# Design review: a minibinder for plant acyl carrier protein

Acyl carrier protein from flowering plants (Mesangiospermae) presents a small, chemically mixed site, with acidic and nonpolar side chains spread across helices and loops. The problem for a 71-residue minibinder is to cover that uneven surface while making up for the water it displaces.

Target sequence: MSDYAWKSVLQKKKNENEEVTPNAHFQNDLGLDSLDTVEVVMALEEEFGFEIPDNEADKISTINHAVEFIASHPQAK

Starting binder sequence: SELERVKESYKRVKKFYEFAKKIYEFYKEERKRNGGSEELEKIIRDIARILRALERLMERMEERIEELERQ

Predicted starting complex, target first:
């Protein structure tokens, strides 16, 4: 129930601005190009202390995807 | 030029960081209002680590820009 409460607030802001959602796409909504995305992925690797395979890195295109990826890697520091 | 490319990339990464920070602050406020849960605490922790990674990336981009400007 509390998870849906925050989604309701973000949904309202999305309707007013459309720039603020957990699923904002790096390229389509935030303007990141593929080189920017590589830089972000490399920064994540450094923070969490593990290497992200290129095929998984290509799938990290939203904040939600990044959170899910980190949650799925028990080796993350 | 590389300087222009890095400056534009920095602007885009900073916009992404600011967006992620708004989400982080929203979750922290929801924790205060409605009490925490294991799921909420994990979300907050994961976003905080992502923010830390972005902060370090932005610091390196700033240093690179300074180096390119000092050539």
């Amino acid at each position: 129930m509390s998870d849906y409460a925050w989604k309701s607030v973000l949904q309202k802001k999305k309707n007013e601005n459309e720039e603020v959602t957990p699923n904002a796409h790096f390229q389509n909504d935030l303007g990141l190009d593929s080189l920017d995305t590589v830089e972000v992925v490399m920064a994540l690797e450094e923070e969490f202390g593990f290497e992200i395979p290129d095929n998984e890195a290509d799938k990290i295109s939203t904040i939600n995807h990044a959170v899910e990826f980190i949650a799925s890697h028990p080796q993350a520091k | 030029s590389e300087l222009e490319r890095v400056k534009e990339s920095y602007k885009r990464v900073k916009k992404f960081y600011e967006f992620a920070k708004k989400i982080y602050e929203f979750y922290k406020e929801e924790r205060k209002r409605n009490g925490g849960s294991e799921e909420l605490e994990k979300i907050i922790r994961d976003i905080a680590r992502i923010l830390r990674a972005l902060e370090r990336l932005m610091e390196r981009m700033e240093e690179r820009i300074e180096e390119l400007e000092r050539q």

All structures and outcomes here are computed predictions about the interface, not measurements. Mutations are always in the binder, and each design is built on and compared with the best design so far.

## 1. Phe26→Tyr

The model predicts essentially unaltered binding for Phe26→Tyr, in helix 1. With or without the added hydroxyl, the binder cannot be placed reliably on the target, and the starting design stays.

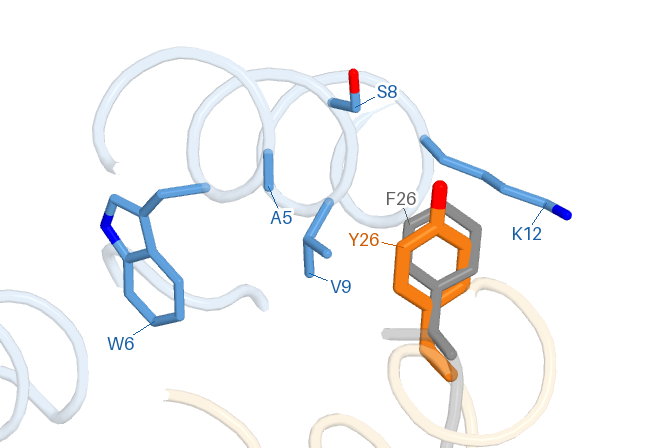
Phe26→Tyr, with the old side chain gray, the new one orange, and target Trp6, Val9 and Lys12 blue. Dashes in these pictures mark polar contacts in a single prediction; the discussion ignores those that don't recur across predictions.

## 2. Ile50→Glu

According to the model, Ile50→Glu likely diminishes binding. It puts a charge in place of a hydrocarbon on helix 2, but neither version docks convincingly enough to show why that matters. Ile50 stays.

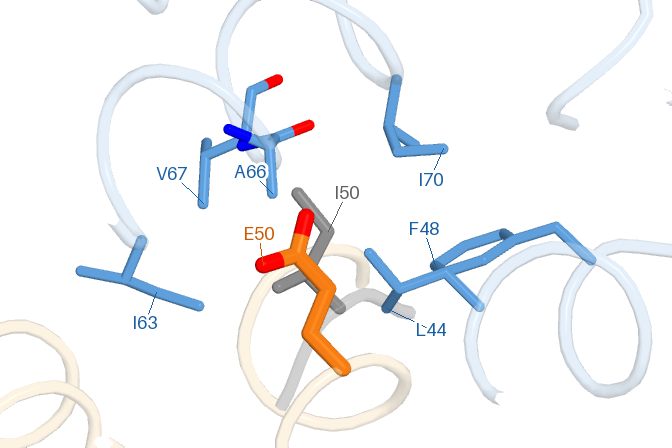
Ile50→Glu with target Leu44, Phe48, Val67 and Ile70.

## 3. Arg5→Glu/Arg12→Pro

Helix 1 takes Arg5→Glu/Arg12→Pro, and predicted binding weakens. Proline can disrupt a helix, and a more negative binder may suit an acidic target poorly, but no dependable structure supports either explanation. Both mutations are dropped.

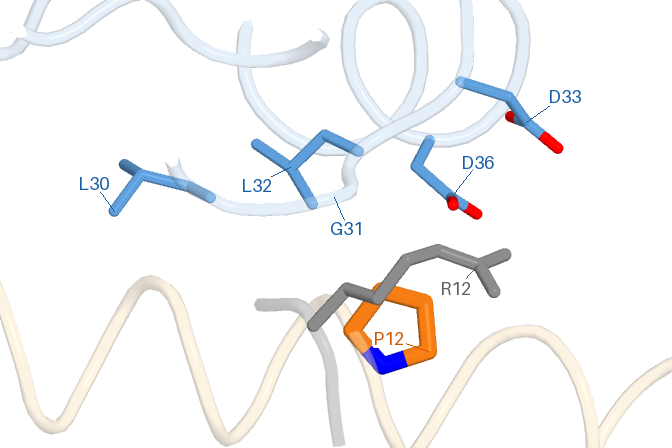
Arg12→Pro with target Gly31, Leu32, Asp33 and Asp36.

## 4. Tyr27→Phe/Leu57→Phe

The model reports impaired binding for Tyr27→Phe/Leu57→Phe. Helix 1 loses a hydroxyl and helix 2 gains a ring, but the binder's placement remains too uncertain to assign a cause. Neither is kept.

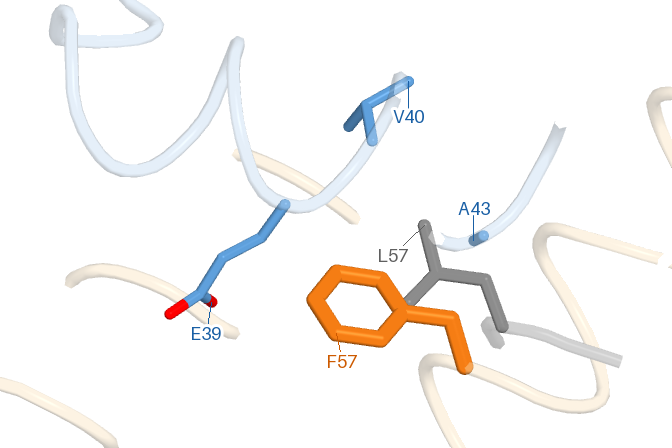
Leu57→Phe with target Glu39, Val40 and Ala43.

## 5. Ala20→Gln/Leu57→Trp

By the model's account, Ala20→Gln/Leu57→Trp likely weakens binding, again without a trustworthy complex. Both aromatic replacements of Leu57 accompany a decline, suggesting excess bulk, though neither is tested alone. The starting design stands.

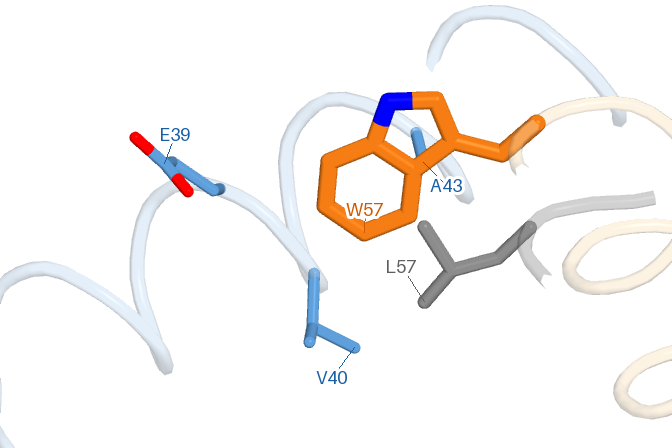
Leu57→Trp with target Glu39, Val40 and Ala43.

## 6. Lys7→Arg/Phe16→Val

Helix 1 takes Lys7→Arg/Phe16→Val, and predicted binding improves greatly. The binder now adopts a well-defined position, with Val16 against target Phe26, Leu30 and Leu32, while Arg7 makes no lasting contact.

Compact valine plausibly fits this nonpolar patch where a phenyl ring cannot, although the mutations are not tested separately. Both carry forward.

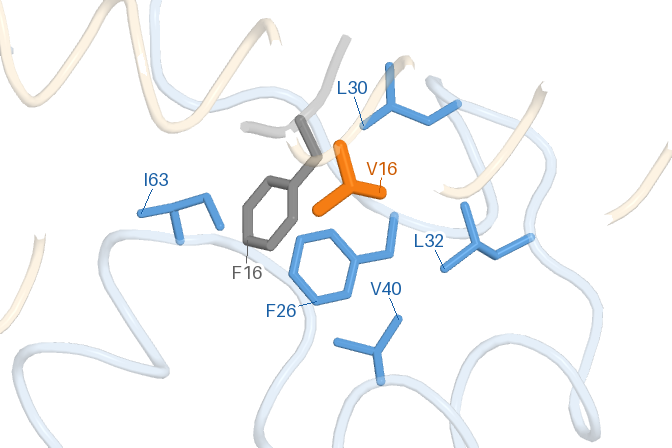
Phe16→Val with target Phe26, Leu30 and Leu32.

## 7. Arg49→Glu

The model predicts severely impaired binding for Arg49→Glu. On helix 2, Arg49 forms a salt bridge with target Glu47, lies against target Glu47 and Phe48, and hydrogen-bonds to the target backbone at Glu47 and Lys77.

With glutamate, the binder no longer docks reliably, probably because a carboxylate cannot donate those hydrogen bonds and repels the neighboring acid. Arg49 stays.

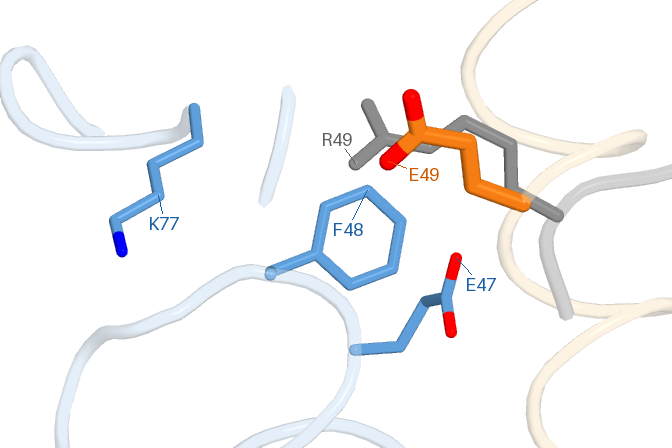
Arg49→Glu with target Glu47, Phe48 and Lys77.

## 8. Asp46→Val

According to the model, Asp46→Val likely enhances binding. Aspartate on helix 2 only grazes target Phe48, Ile70 and Ala71, whereas valine sits against target Val67, Ile70 and Ala71. Binder Lys42 also gains packing and a backbone hydrogen bond with target Ala71, and binder Ile43 reaches target Val67.

Covering this nonpolar surface is presumably easier without a carboxylate to dehydrate. Val46 carries forward.

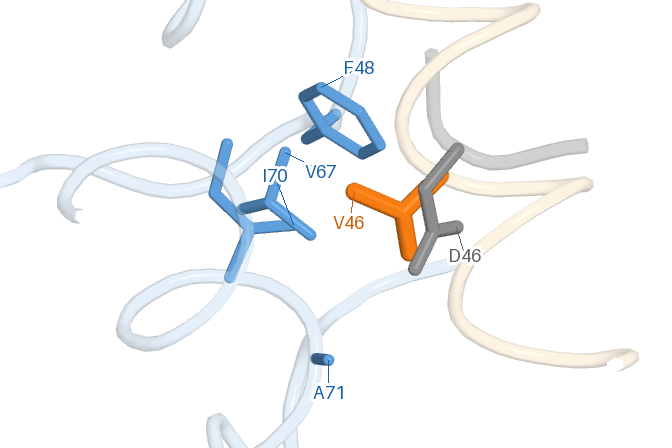
Asp46→Val with target Phe48, Val67, Ile70 and Ala71.

## 9. Ile23→Leu/Arg33→Gln

Helix 1 takes Ile23→Leu/Arg33→Gln, with no net effect on predicted binding. Either isomer at position 23 contacts target Ile63. Gln33 removes a positive charge near target Lys12, while binder Tyr27 loses contact with target Trp6. These shifts may be minor or may cancel, and neither mutation is kept.

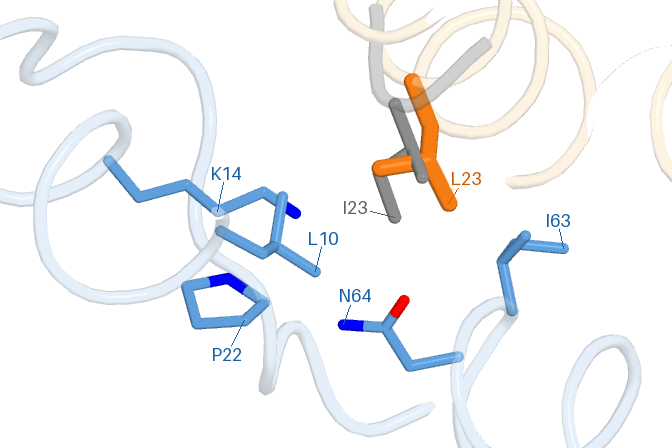
Ile23→Leu with target Pro22, Ile63 and Asn64.

## 10. Lys11→Arg/Lys22→Met

The model reports about the same binding for Lys11→Arg/Lys22→Met, both in helix 1. Position 11 has no stable target partner either way. Lys22 skims target Val20, whereas Met22 rests on target Lys13, and binder Tyr27 again loses target Trp6. The exchange appears roughly even, so the best design so far is unchanged.

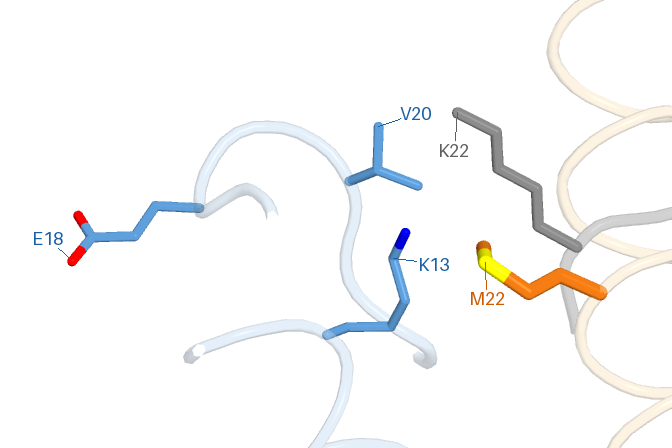
Lys22→Met with target Lys13, Glu18 and Val20.

## 11. Leu57→Ile/Arg60→Lys

By the model's account, Leu57→Ile/Arg60→Lys likely diminishes binding. On helix 2, Ile57 keeps leucine's contacts with target Val40 and Ala43 but loses target Glu39. Arg60's salt bridge to target Glu46 dwindles to a marginal contact with lysine. Altered branching, shorter reach or both could be responsible, and the pair is dropped.

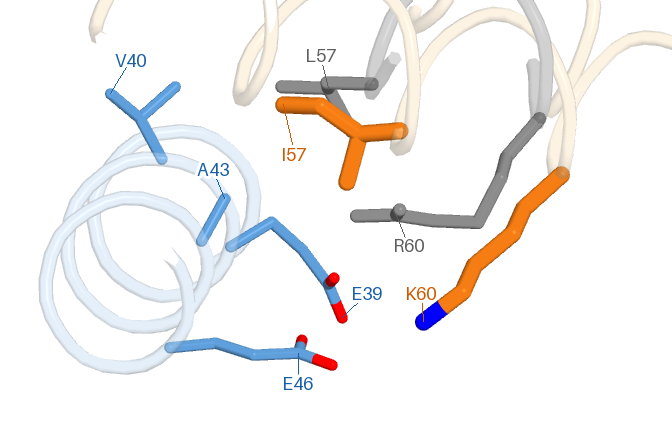
Leu57→Ile/Arg60→Lys with target Glu39, Val40, Ala43 and Glu46.

## 12. Ile50→Tyr

Helix 2 takes Ile50→Tyr, and predicted binding falls sharply. Isoleucine nestles among target Leu44, Phe48, Ala66, Val67 and Ile70. Of these, tyrosine retains only Leu44 and Ala66, and binder Ile43 loses target Val67. A long, rigid ring with a polar tip seems a poor match for this hydrophobic pocket. Ile50 stays.

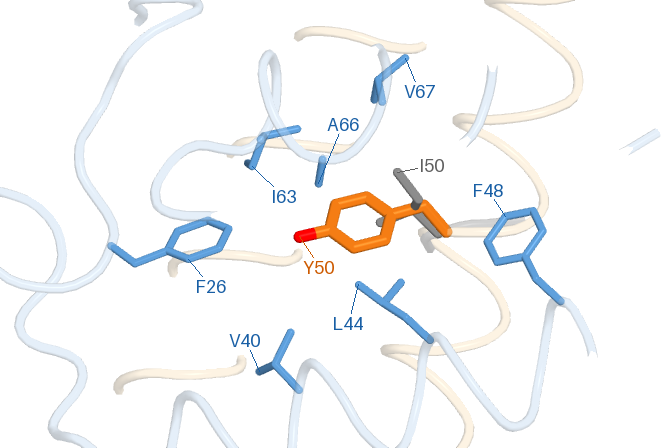
Ile50→Tyr with target Leu44, Phe48, Ala66 and Val67.

## 13. Ser9→Glu/Tyr27→Ile

The model predicts much weaker binding for Ser9→Glu/Tyr27→Ile, in helix 1. Ser9 hydrogen-bonds to target Asp36, whereas Glu9 brings negative charge close to target Asp36 and Glu39. Position 27 contacts target Trp6 and Val9 with either side chain. Repulsion is the likelier cause, though it is not isolated, and neither mutation is kept.

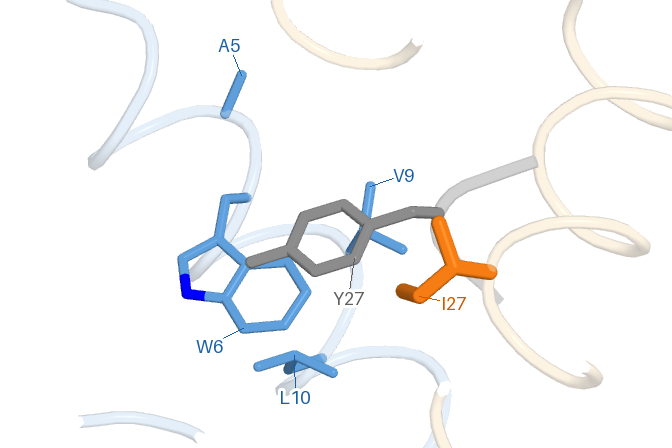
Tyr27→Ile with target Ala5, Trp6, Val9 and Leu10.

## 14. Phe19→Ala/Lys22→Met

According to the model, Phe19→Ala/Lys22→Met likely strengthens binding. On helix 1, Phe19 lies against target Val20, Thr21 and Ala24, while Ala19 only brushes the target. Met22 now runs along target loop residues Asn17, Val20, Thr21 and Pro22, and binder Lys15 gains target Val20. In exchange, binder Val16 loses target Leu30 and binder Ile43 loses target Val67.

Met22 brings no net gain in design 10, so removing the ring may give it room to settle against the loop, although alanine could also help independently. Both carry forward.

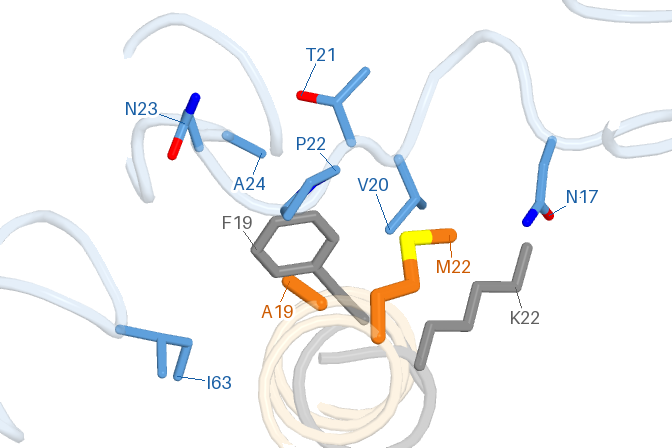
Phe19→Ala/Lys22→Met with target Asn17, Val20, Thr21, Pro22 and Ala24.

## 15. Lys15→Ala/Val16→Tyr

Helix 1 takes Lys15→Ala/Val16→Tyr, and a large loss of predicted binding follows. Alanine gives up lysine's salt bridge to target Glu19 and its packing against target Val20 and Leu30. Tyr16 keeps target Leu32 but trades target Phe26 for Val40, Thr62, Ile63 and a hydrogen bond to the target's Ile60 backbone.

Binder Arg12 loses target Gly31 and Leu32, and binder Met22 shifts from target Val20 toward Val9 and Lys13. The ring may displace the helix, but the missing lysine could matter as much. Both mutations are dropped.

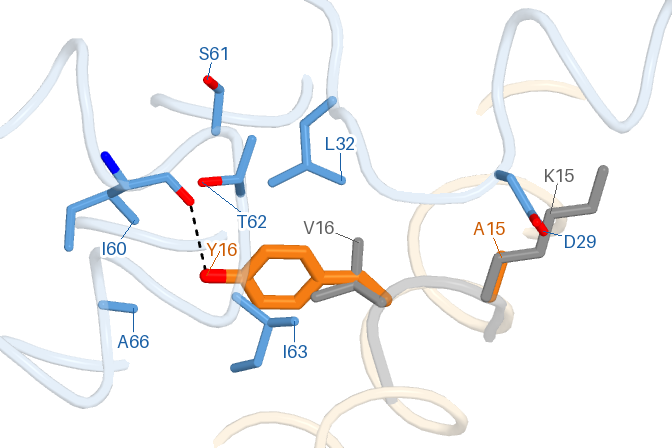
Lys15→Ala/Val16→Tyr with target Leu32, Ile60, Thr62 and Ile63.

## 16. Met22→Ile/Ile50→Phe

The model reports impaired binding for Met22→Ile/Ile50→Phe. Ile22 retains only Pro22 of the target loop. Phe50 gains target Ile63 but loses target Phe48, Val67 and Ile70, much as tyrosine does. Both positions appear to fit less well, despite a new contact between binder Tyr27 and target Met1. Neither mutation is kept.

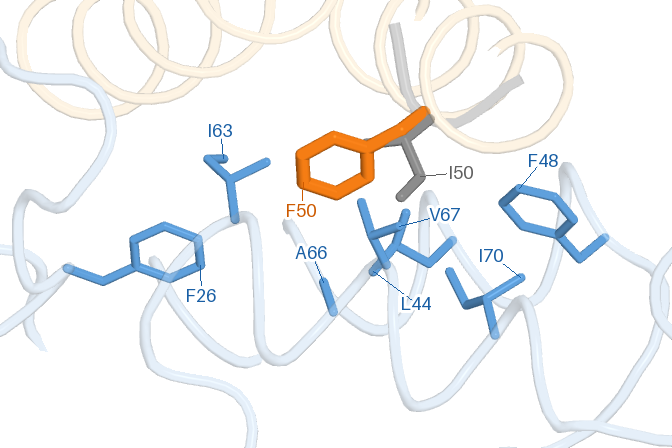
Ile50→Phe with target Leu44, Phe48, Ile63, Val67 and Ile70.

## 17. Ala19→Lys

By the model's account, Ala19→Lys likely weakens binding. Lysine reaches target Ala24 and Leu30, and binder Tyr27 and Ile43 pick up target Ala5 and Trp6, respectively. However, binder Lys15 loses target Val20 and binder Met22 loses target Thr21. Like phenylalanine, lysine may keep its neighbors from settling on the loop. Ala19 stays.

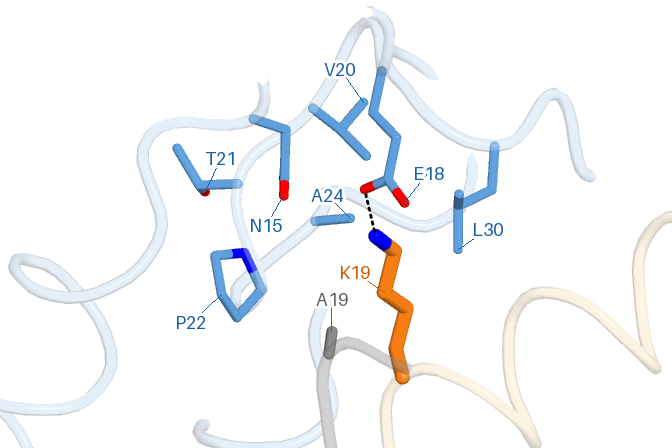
Ala19→Lys with target Val20, Thr21, Ala24 and Leu30.

## 18. Ala53→Val/Arg56→Lys

Helix 2 takes Ala53→Val/Arg56→Lys, and predicted binding drops steeply. Position 53 still contacts target Ala43, Leu44 and Glu47, and position 56 keeps its salt bridge to target Glu47. Binder Ile50 loses target Ala66, and binder Leu57 loses target Ala43. Valine may wedge the surfaces apart, but these modest changes do not explain so large a decline. The pair is dropped.

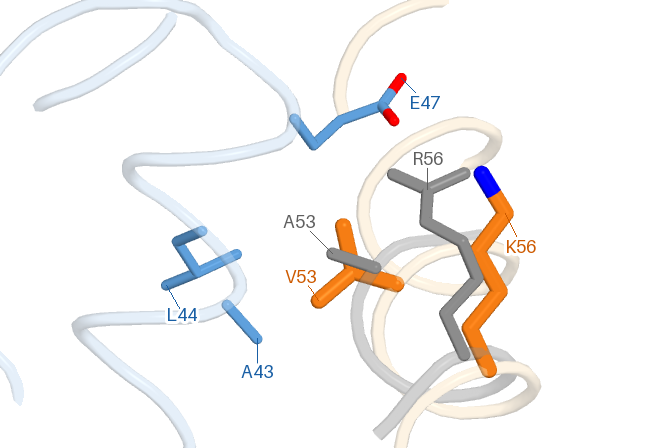
Ala53→Val/Arg56→Lys with target Ala43, Leu44 and Glu47.

## What this target wants

Design 14 is the best overall, carrying Lys7→Arg/Phe16→Val/Phe19→Ala/Lys22→Met/Asp46→Val. It is predicted to bind far better than the start, through a confidently modelled interface.

Final binder sequence: SELERVRESYKRVKKVYEAAKMIYEFYKEERKRNGGSEELEKIIRVIARILRALERLMERMEERIEELERQ

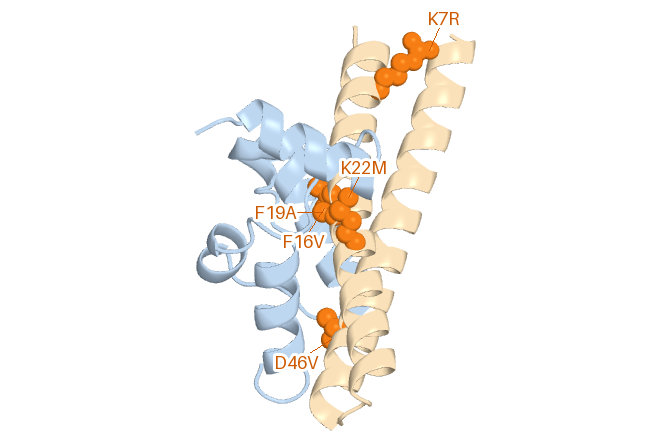
The final complex, with the target pale blue, the binder pale orange, and side chains that differ from the start as orange spheres.

At the center, the predictions favor aliphatic binder side chains: Val16 against target Phe26 and Leu32, Val46 against target Val67, Ile70 and Ala71, Ile50 in the pocket around target Leu44 and Phe48, and Leu57 against target Val40 and Ala43. The target loop around Val20 appears best served by small Ala19 paired with flexible Met22.

Around that center, they favor partners for the target's acids. Binder Arg49 at target Glu47 has the clearest support. Binder Arg52 and Arg56 share that partner, while binder Arg60 meets target Glu46, Lys15 meets target Glu19, Arg12 meets target Asp33 and Asp36, and Ser9 hydrogen-bonds to target Asp36.

The predictions disfavor acids at binder positions 46, 49 and 50, tyrosine at 50 and lysine at 19. Paired mutations suggest, less firmly, avoiding an acid at 9, aromatic rings at 16, 50 and 57, and extra bulk at 53.